# Changing a minibinder against DNA polymerase III subunit chi

The target was DNA polymerase III subunit chi from Rhodoferax sp.

Target sequence: MTAVAFHFNVDDRLGYACRWLRKAVNQRARVVVIGPPKTLQELDLALWTLSETEFLPHCQSAASPEMVERSPIVLVNSVETGMHGDIMLNLGDHVPVGFEQFERVTEVVTQGEVERASARQRWKHYQASGCTIVQHDLAPQGGR

Starting binder sequence: SDKEKYEKLFRKAVKLLKEGLSEDEKIKLESIIEKLKSIDLKSKEENETIKFFIDNLSEFLSQ

The two are predicted to dock like this:
């Protein structure tokens, strides 16, 4: 059964996604990233420029089969039947069709009210699907 | 050494990507790709890594 992790109160979604992806690849996970085309185009460039010394390997799902097989990060607009990975990173506003093919789903939620409302809808969907759900609150804990 | 050439070309490619993807930057990136093709690090594994980088950058520029 798919396990879902929500990361709430993220202030820079793409920056957080890049750092999270680098960590996941360093831990040898294969990650499929789903999201709107414009979001994935911005992420693609961010991944290319993340480090001046190291290439973080990634490709689009339309790349050659060899490149898709070799890439620890694959950017997709939708999940295709038979697509495999350890983790799906969702940068879109909807629960992706086919999320249950993955062992884990990671959600990244910024602080906007619209984004939080959308995330709550996705949370309900995962919960109704029987997923275990954990959350990580990234907001600085205020106060003294 | 060819490893130093690779590292300089990689760093230059990252700088160009940060400047934007205008036609001028794409032309320069394509020149970097051609220079990378002549690098031989004397290791099959390292040369395969260079080829993987070249293929990825080429596909990125073609979108």
């Amino acid at each position: 059964m798919t396990a879902v992790a929500f990361h709430f109160n993220v202030d820079d979604r793409l920056g957080y996604a890049c750092r999270w992806l680098r960590k996941a690849v360093n831990q040898r996970a294969r990650v499929v990233v789903i999201g709107p085309p414009k979001t994935l185009q911005e992420l693609d460039l961010a991944l290319w420029t993340l480090s001046e010394t190291e290439f973080l390997p990634h490709c689009q799902s339309a790349a050659s089969p060899e490149m898709v097989e070799r890439s620890p990060i694959v950017l997709v607009n939708s999940v295709e039947t038979g697509m495999h990975g350890d983790i799906m990173l969702n940068l879109g506003d909807h629960v992706p069709v086919g999320f249950e093919q993955f062992e884990r789903v990671t959600e990244v939620v910024t602080q906007g009210e619209v984004e939080r409302a959308s995330a709550r809808q996705r949370w309900k969907h995962y919960q109704a699907s029987g997923c275990t759900i954990v959350q990580h609150d990234l907001a600085p804990q205020g106060g003294r | 050494s060819d490893k130093e050439k690779y590292e300089k070309l990689f760093r230059k490619a990252v700088k160009l990507l940060k400047e934007g993807l205008s036609e001028d930057e794409k032309i320069k990136l394509e020149s970097i790709i051609e220079k990378l093709k002549s690098i031989d690090l004397k290791s099959k594994e390292e040369n395969e890594t260079i080829k993987f980088f070249i293929d990825n950058l080429s596909e990125f520029l073609s979108q």

All structures and binding outcomes here were predicted by computation, and none was measured.

Round 1. According to the model, Phe10Tyr likely had no effect on binding. In the binder's first helix, Phe10 lay against the target loop from Glu52 to Phe55. Tyrosine kept those contacts and added hydrogen bonds to the backbone of the target's Ser51, Glu54 and Phe55. These may only have repaid the cost of taking a hydroxyl out of water. The starting design was retained.

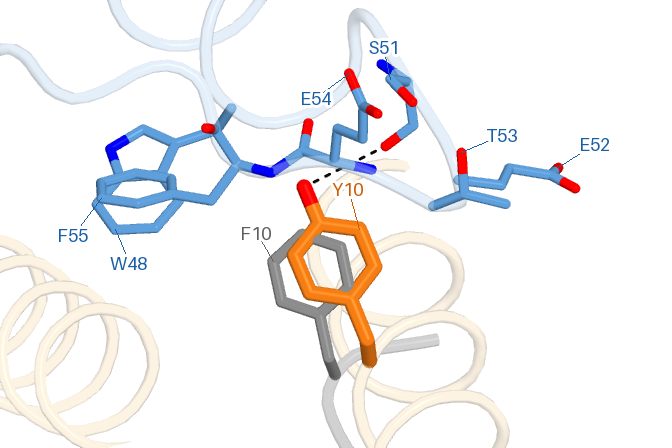
Phe10Tyr beside target Trp48 and Ser51 to Phe55, with the old side chain gray, the new one orange and the target's residues blue. Dashes in these pictures mark polar contacts in a single prediction; the discussion ignores those that don't recur across predictions.

Round 2. The binding prediction for Lys18Tyr was a large loss. Further along the first helix, Lys18 had touched the target's Thr49 and formed a salt bridge with its Glu52. The variant could not be placed reliably on the target, perhaps because a rigid, neutral ring could replace neither lysine's charge nor its flexibility. Lys18 stayed.

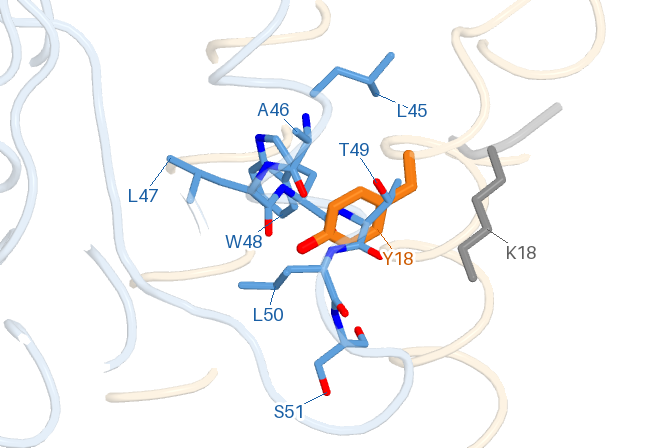
Lys18Tyr, overlaid on the earlier design's pose, with target Leu45 to Ser51.

Round 3. With Phe53Leu, the binder was predicted to grip the target far better. This third-helix position met the target's Trp48 and Phe55 both before and after. Elsewhere, the binder's Tyr6 gained contact with target Glu54 and a hydrogen bond to the Phe55 backbone, and its Glu7 reached target Thr53, while its Val14 and Lys18 left target Thr49. The smaller hydrophobic side chain may have let the helices settle more favorably. This became the best design so far.

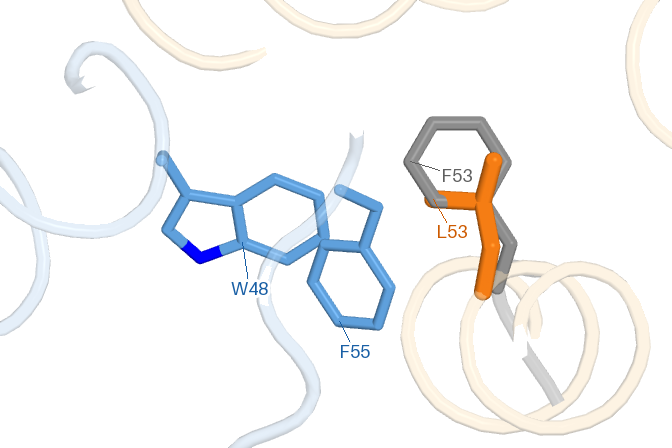
Phe53Leu with target Trp48 and Phe55.

Round 4. The Val14Phe variant was predicted to engage the target much less strongly than the best design so far. Val14, in the first helix, had only grazed the target's Trp48 and Thr49, and with phenylalanine no dependable binding arrangement emerged. Light contact evidently need not mean room for a ring. The change was dropped.

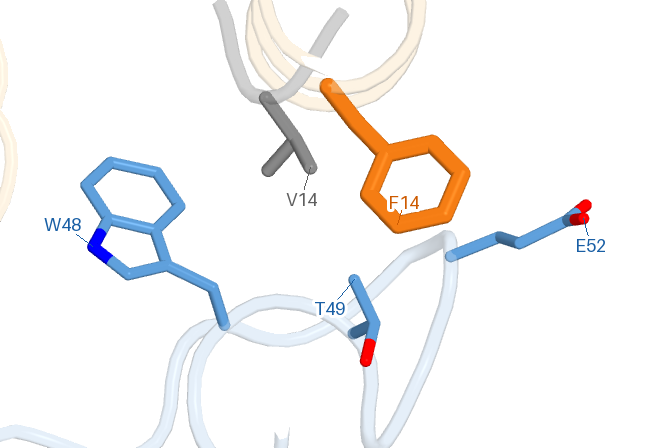
Val14Phe with target Trp48, Thr49 and Glu52.

Round 5. In the Phe52Gln variant, predicted recognition of the target was far poorer. From the third helix, Phe52 had covered the target's Phe55, Pro57, Arg70 and Ser71. The model found no convincing complex with glutamine, whose polar amide was probably a poor partner for the partly hydrophobic patch. The design kept Phe52.

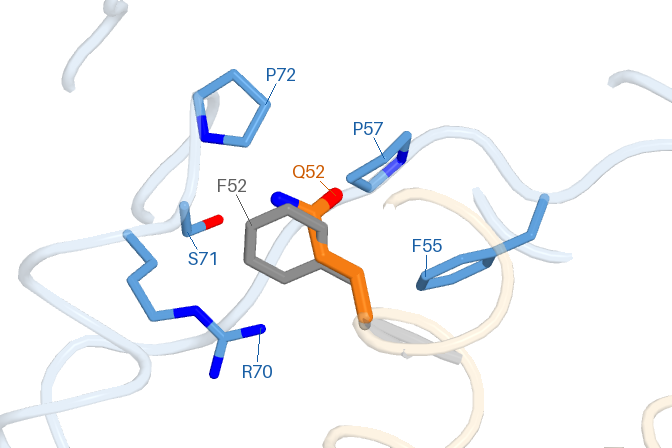
Phe52Gln, overlaid on the earlier design's pose, with target Phe55, Pro57, Arg70, Ser71 and Pro72.

Round 6. For predicted binding, Tyr6Trp was detrimental. Near the start of the first helix, Tyr6 had rested on the target's Glu54 and hydrogen-bonded to its Phe55 backbone. Tryptophan made no lasting contact, although the binder's Arg11 and Val14 now touched target Glu52. The larger ring presumably could not put a hydrogen-bond donor where tyrosine's hydroxyl had been. Tyr6 remained.

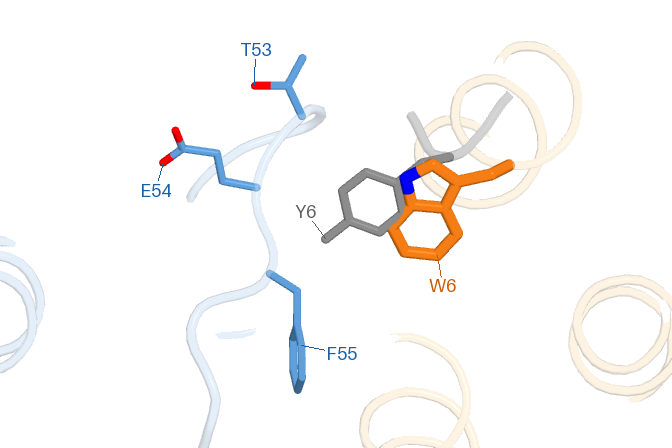
Tyr6Trp with target Thr53, Glu54 and Phe55.

Round 7. The model indicated that Glu59Arg likely diminished binding. Late in the third helix, Glu59 had leaned on the target's Met67, whereas arginine went to its Ala62 and hydrogen-bonded to the backbone there. The binder's Asn56 also lost target Met67, and the salt bridge to target Arg70 passed from binder Asp55 to Glu48. The new hydrogen bond apparently did not make up for the lost packing, and the change was discarded.

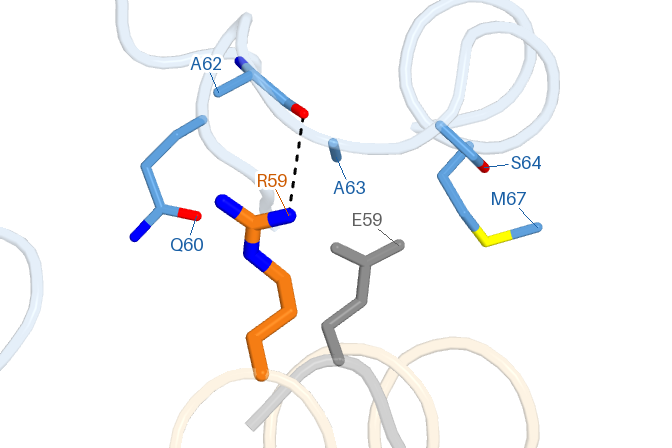
Glu59Arg with target Gln60, Ala62, Ala63, Ser64 and Met67.

Round 8. The computed binding call for Phe10Lys was a large loss. By now the Phe10 ring touched the target's Trp48 as well as the loop from Glu52 to Phe55. With lysine, the binder's position was uncertain. A slender, charged chain probably could not replace the broad surface that phenylalanine and tyrosine both offered. Phe10 was kept.

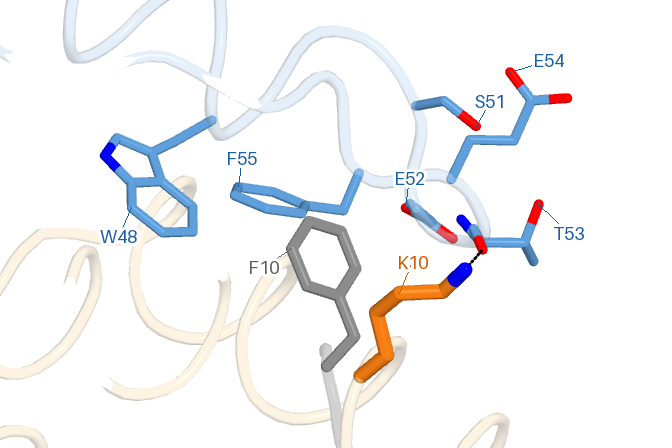
Phe10Lys with target Trp48 and Ser51 to Phe55.

Round 9. With Leu53Val, the modelled binder gripped the target far worse. Valine still touched the target's Trp48 and Phe55, but the binder's Tyr6 lost its hold on the target loop, and its Val14 and Lys18 returned to target Thr49. This resembled the arrangement with phenylalanine at position 53, suggesting that leucine had the fitting shape between a bulky ring and a short branch. Leu53 stayed.

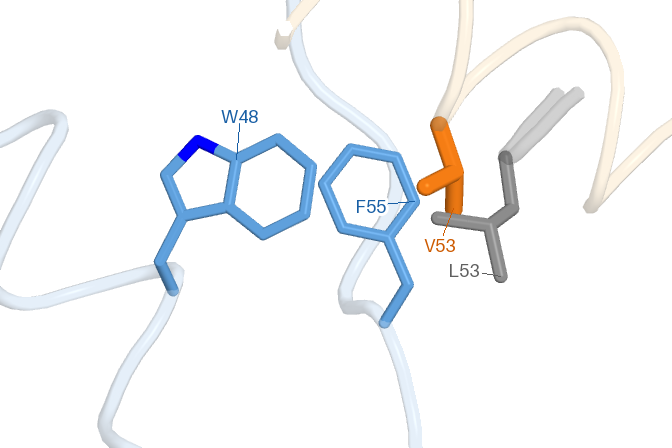
Leu53Val with target Trp48 and Phe55.

Round 10. The Asn56Ser variant was expected to engage the target more strongly than the best design so far. In the third helix, Asn56 had touched the target's Trp48, Phe55 and Met67 and hydrogen-bonded to its His58 backbone. Serine kept only Trp48, and the binder's Tyr6 stopped touching target Glu54. The contacts did not explain the gain, though a smaller residue may have eased crowding. Ser56 was carried forward with Leu53.

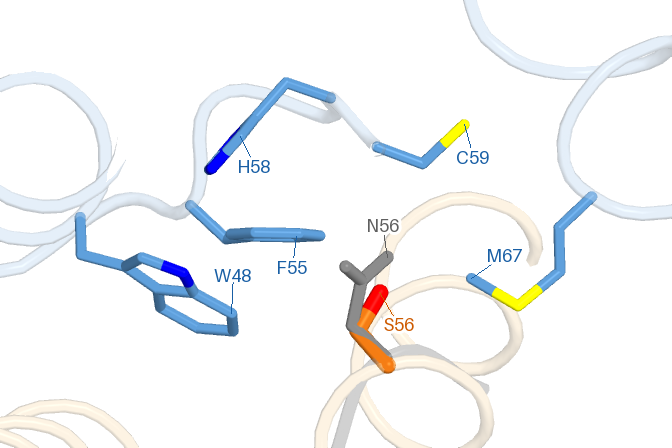
Asn56Ser with target Trp48, Phe55, His58, Cys59 and Met67.

Round 11. When Val14Phe was tried on this newer design, predicted recognition was far poorer. Valine had touched the target's Trp48, whereas phenylalanine lay against its Thr49 and Glu52. The binder's Arg11 gained a salt bridge to target Glu52, but its Tyr6 hydrogen bond and its Thr49 contact, both with target Phe55, disappeared. The ring may have levered the binder out of position. Val14 was retained.

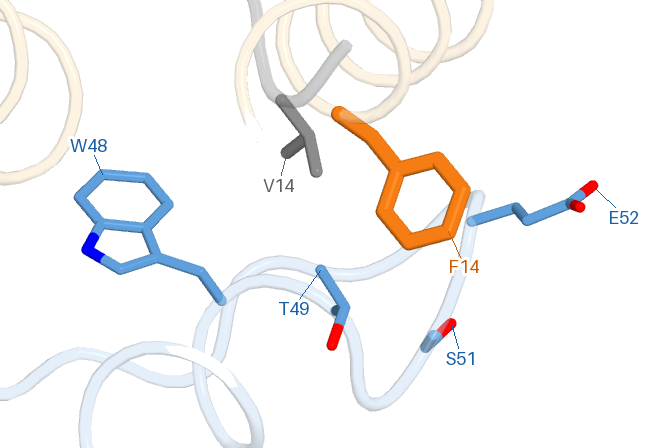
Val14Phe with target Trp48, Thr49, Ser51 and Glu52.

Round 12. As far as predicted binding went, Glu7His/Phe52Leu was beneficial. In the first helix, histidine touched the target's Thr53 as glutamate had, while removing a negative charge near an acidic loop. Leucine kept the target's Pro57 and Arg70 but gave up its Phe55, His58, Met67 and Ser71. The binder's Tyr6 regained target Glu54, and its Glu48 formed a salt bridge with target Arg70. Neither change was tested alone, so neither could take the credit. Both joined the best design so far.

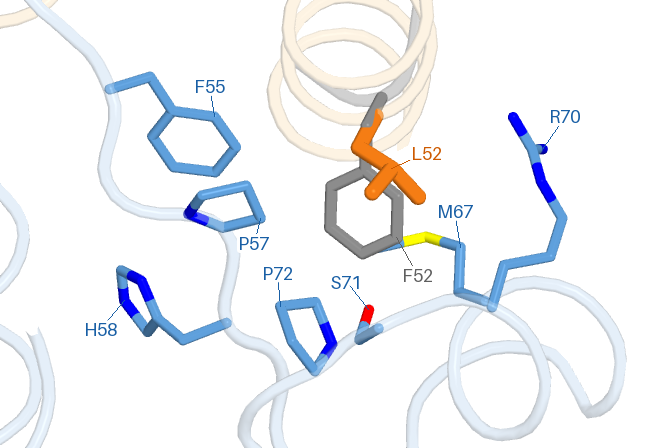
Phe52Leu with target Phe55, Pro57, His58, Met67, Arg70 and Ser71.

Round 13. By the model's account, Phe10Met likely diminished binding greatly. Phenylalanine had spanned the target's Trp48 and Glu52 to Phe55, but methionine reached only Phe55. The binder's Tyr6 and His7 lost their contacts too, despite gains elsewhere such as a salt bridge from its Lys18 to target Glu52. Hydrophobicity alone seemed insufficient without a flat ring. The change was set aside.

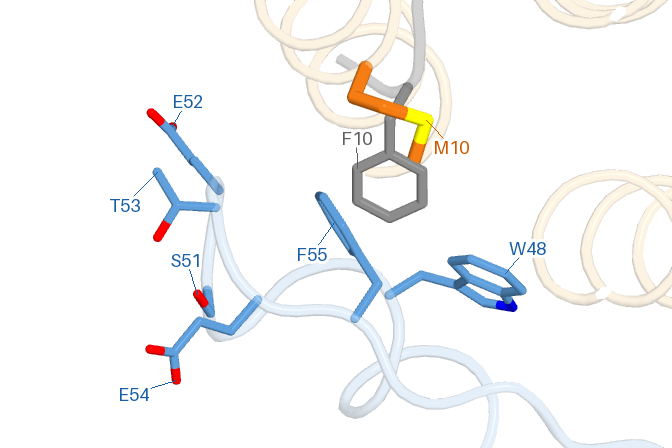
Phe10Met with target Trp48 and Ser51 to Phe55.

Round 14. The predicted effect of Val14Glu on binding was a large loss. Valine had just brushed the target's Trp48 and Thr49, and the glutamate variant had no well-defined position on the target. Repulsion from the target's Glu52 may have contributed, but since phenylalanine also fared badly, limited space was a plausible shared cause. Val14 remained.

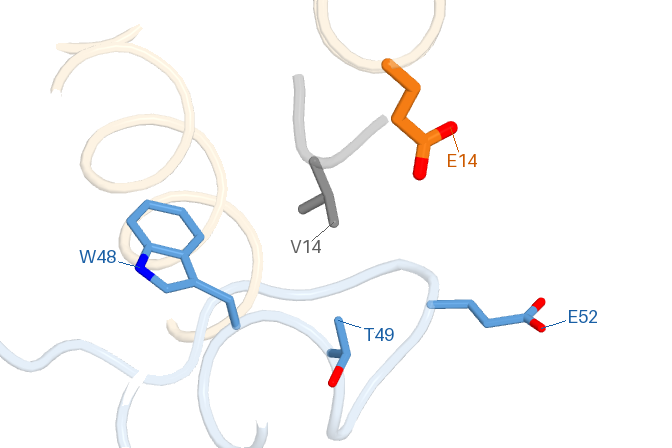
Val14Glu, overlaid on the earlier design's pose, with target Trp48, Thr49 and Glu52.

Round 15. With Tyr6Phe, the binder was computed to grip the target far worse. Removing just the hydroxyl eliminated both the hydrogen bond to the target's Phe55 backbone and the packing against its Glu54. The binder's His7 also left target Thr53, while its Val14, Lys18 and Ser56 gained contacts. Together with the tryptophan result, this suggested that a precisely placed hydroxyl anchored this end of the helix. Tyr6 was kept.

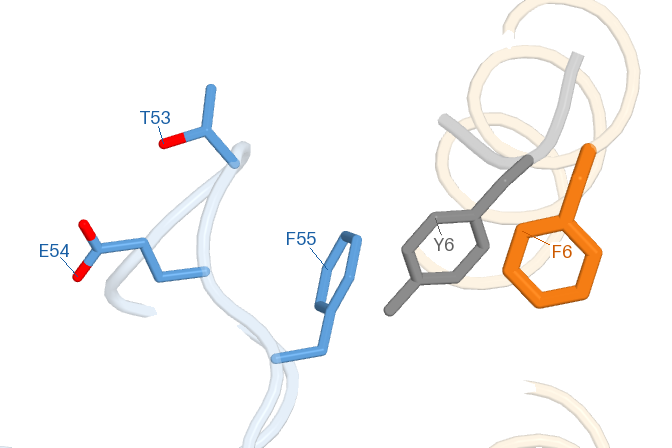
Tyr6Phe with target Thr53, Glu54 and Phe55.

Round 16. The Phe10Lys variant, made this time from the design of round 12, was predicted to engage the target less strongly than that design. Lysine hydrogen-bonded to the backbone of the target's Trp48, Ser51 and Glu54 and still lay against its Thr53 and Glu54, but lost the ring's packing with Trp48, Glu52 and Phe55. The polar bonds apparently fell short of replacing that surface. Phe10 stayed.

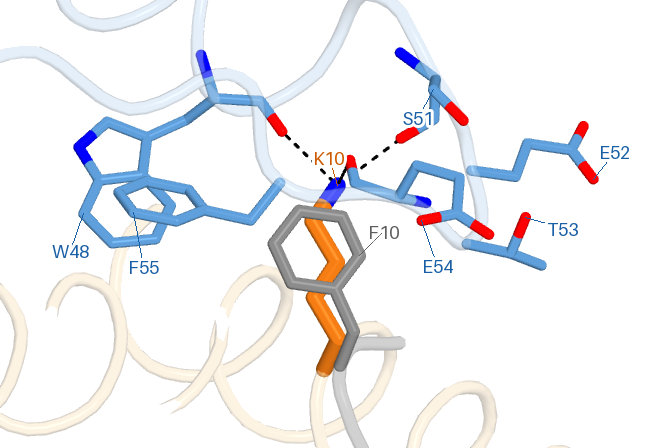
Phe10Lys with target Trp48 and Ser51 to Phe55.

Round 17. In the Arg11Ala variant, modelled recognition of the target was far poorer. Arg11, in the first helix, had only skimmed the target's Glu52 and Thr53, and alanine made no persistent contact. The binder's Tyr6 and His7 came away from the loop, while its Val14, Ser56 and Phe60 gained contacts. Arginine's slight direct contact did not explain so large a loss, though its charge may have helped hold the helix beside the acidic loop. Arg11 was retained.

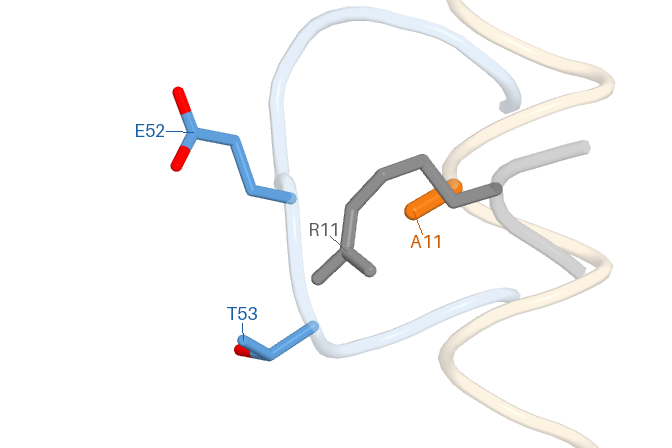
Arg11Ala with target Glu52 and Thr53.

The best design overall was that of round 12, carrying Glu7His/Phe52Leu/Phe53Leu/Asn56Ser. It was predicted to bind far better than the starting design, with a confidently modelled interface.

Final binder sequence: SDKEKYHKLFRKAVKLLKEGLSEDEKIKLESIIEKLKSIDLKSKEENETIKLLIDSLSEFLSQ

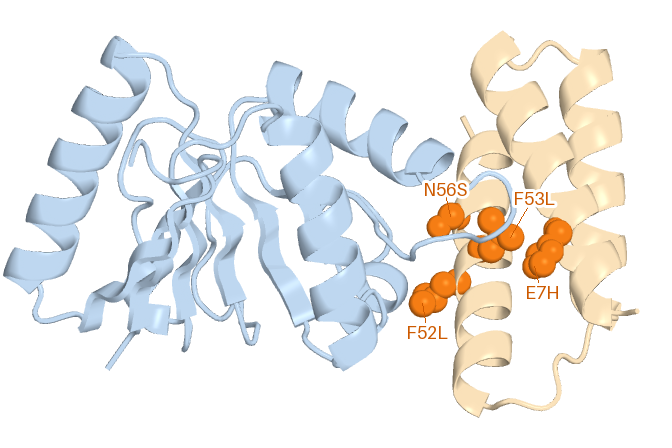
The whole final complex, with the target pale blue, the binder pale orange and the side chains that differ from the start as orange spheres.

For the target loop from Glu52 to Phe55, the predictions favored an aromatic ring at binder position 10, tyrosine at 6 to hydrogen-bond to the backbone, and arginine rather than alanine at 11. Against the target's Trp48 and Phe55, they favored leucine at binder position 53, with serine preferred to asparagine at 56. The binder's Leu17, Leu57 and Phe60 also covered target Trp48 but were never varied.

By the target's Pro57 and Arg70, binder position 52 appeared to need a hydrophobic side chain, with leucine favored only in company with His7. Acidic binder residues lined this side of the final model: Glu45 paired with target Arg28, and Glu48 and Asp55 with target Arg70, although these were untested.

The predictions argued against replacing the binder's small Val14 with a bulky or acidic residue, its Lys18 with tyrosine, or its Glu59 with arginine. They also disfavored losing the ring at position 10 or the hydroxyl at 6. Overall, they favored side chains shaped to their sites over those that simply added bulk or hydrogen bonds.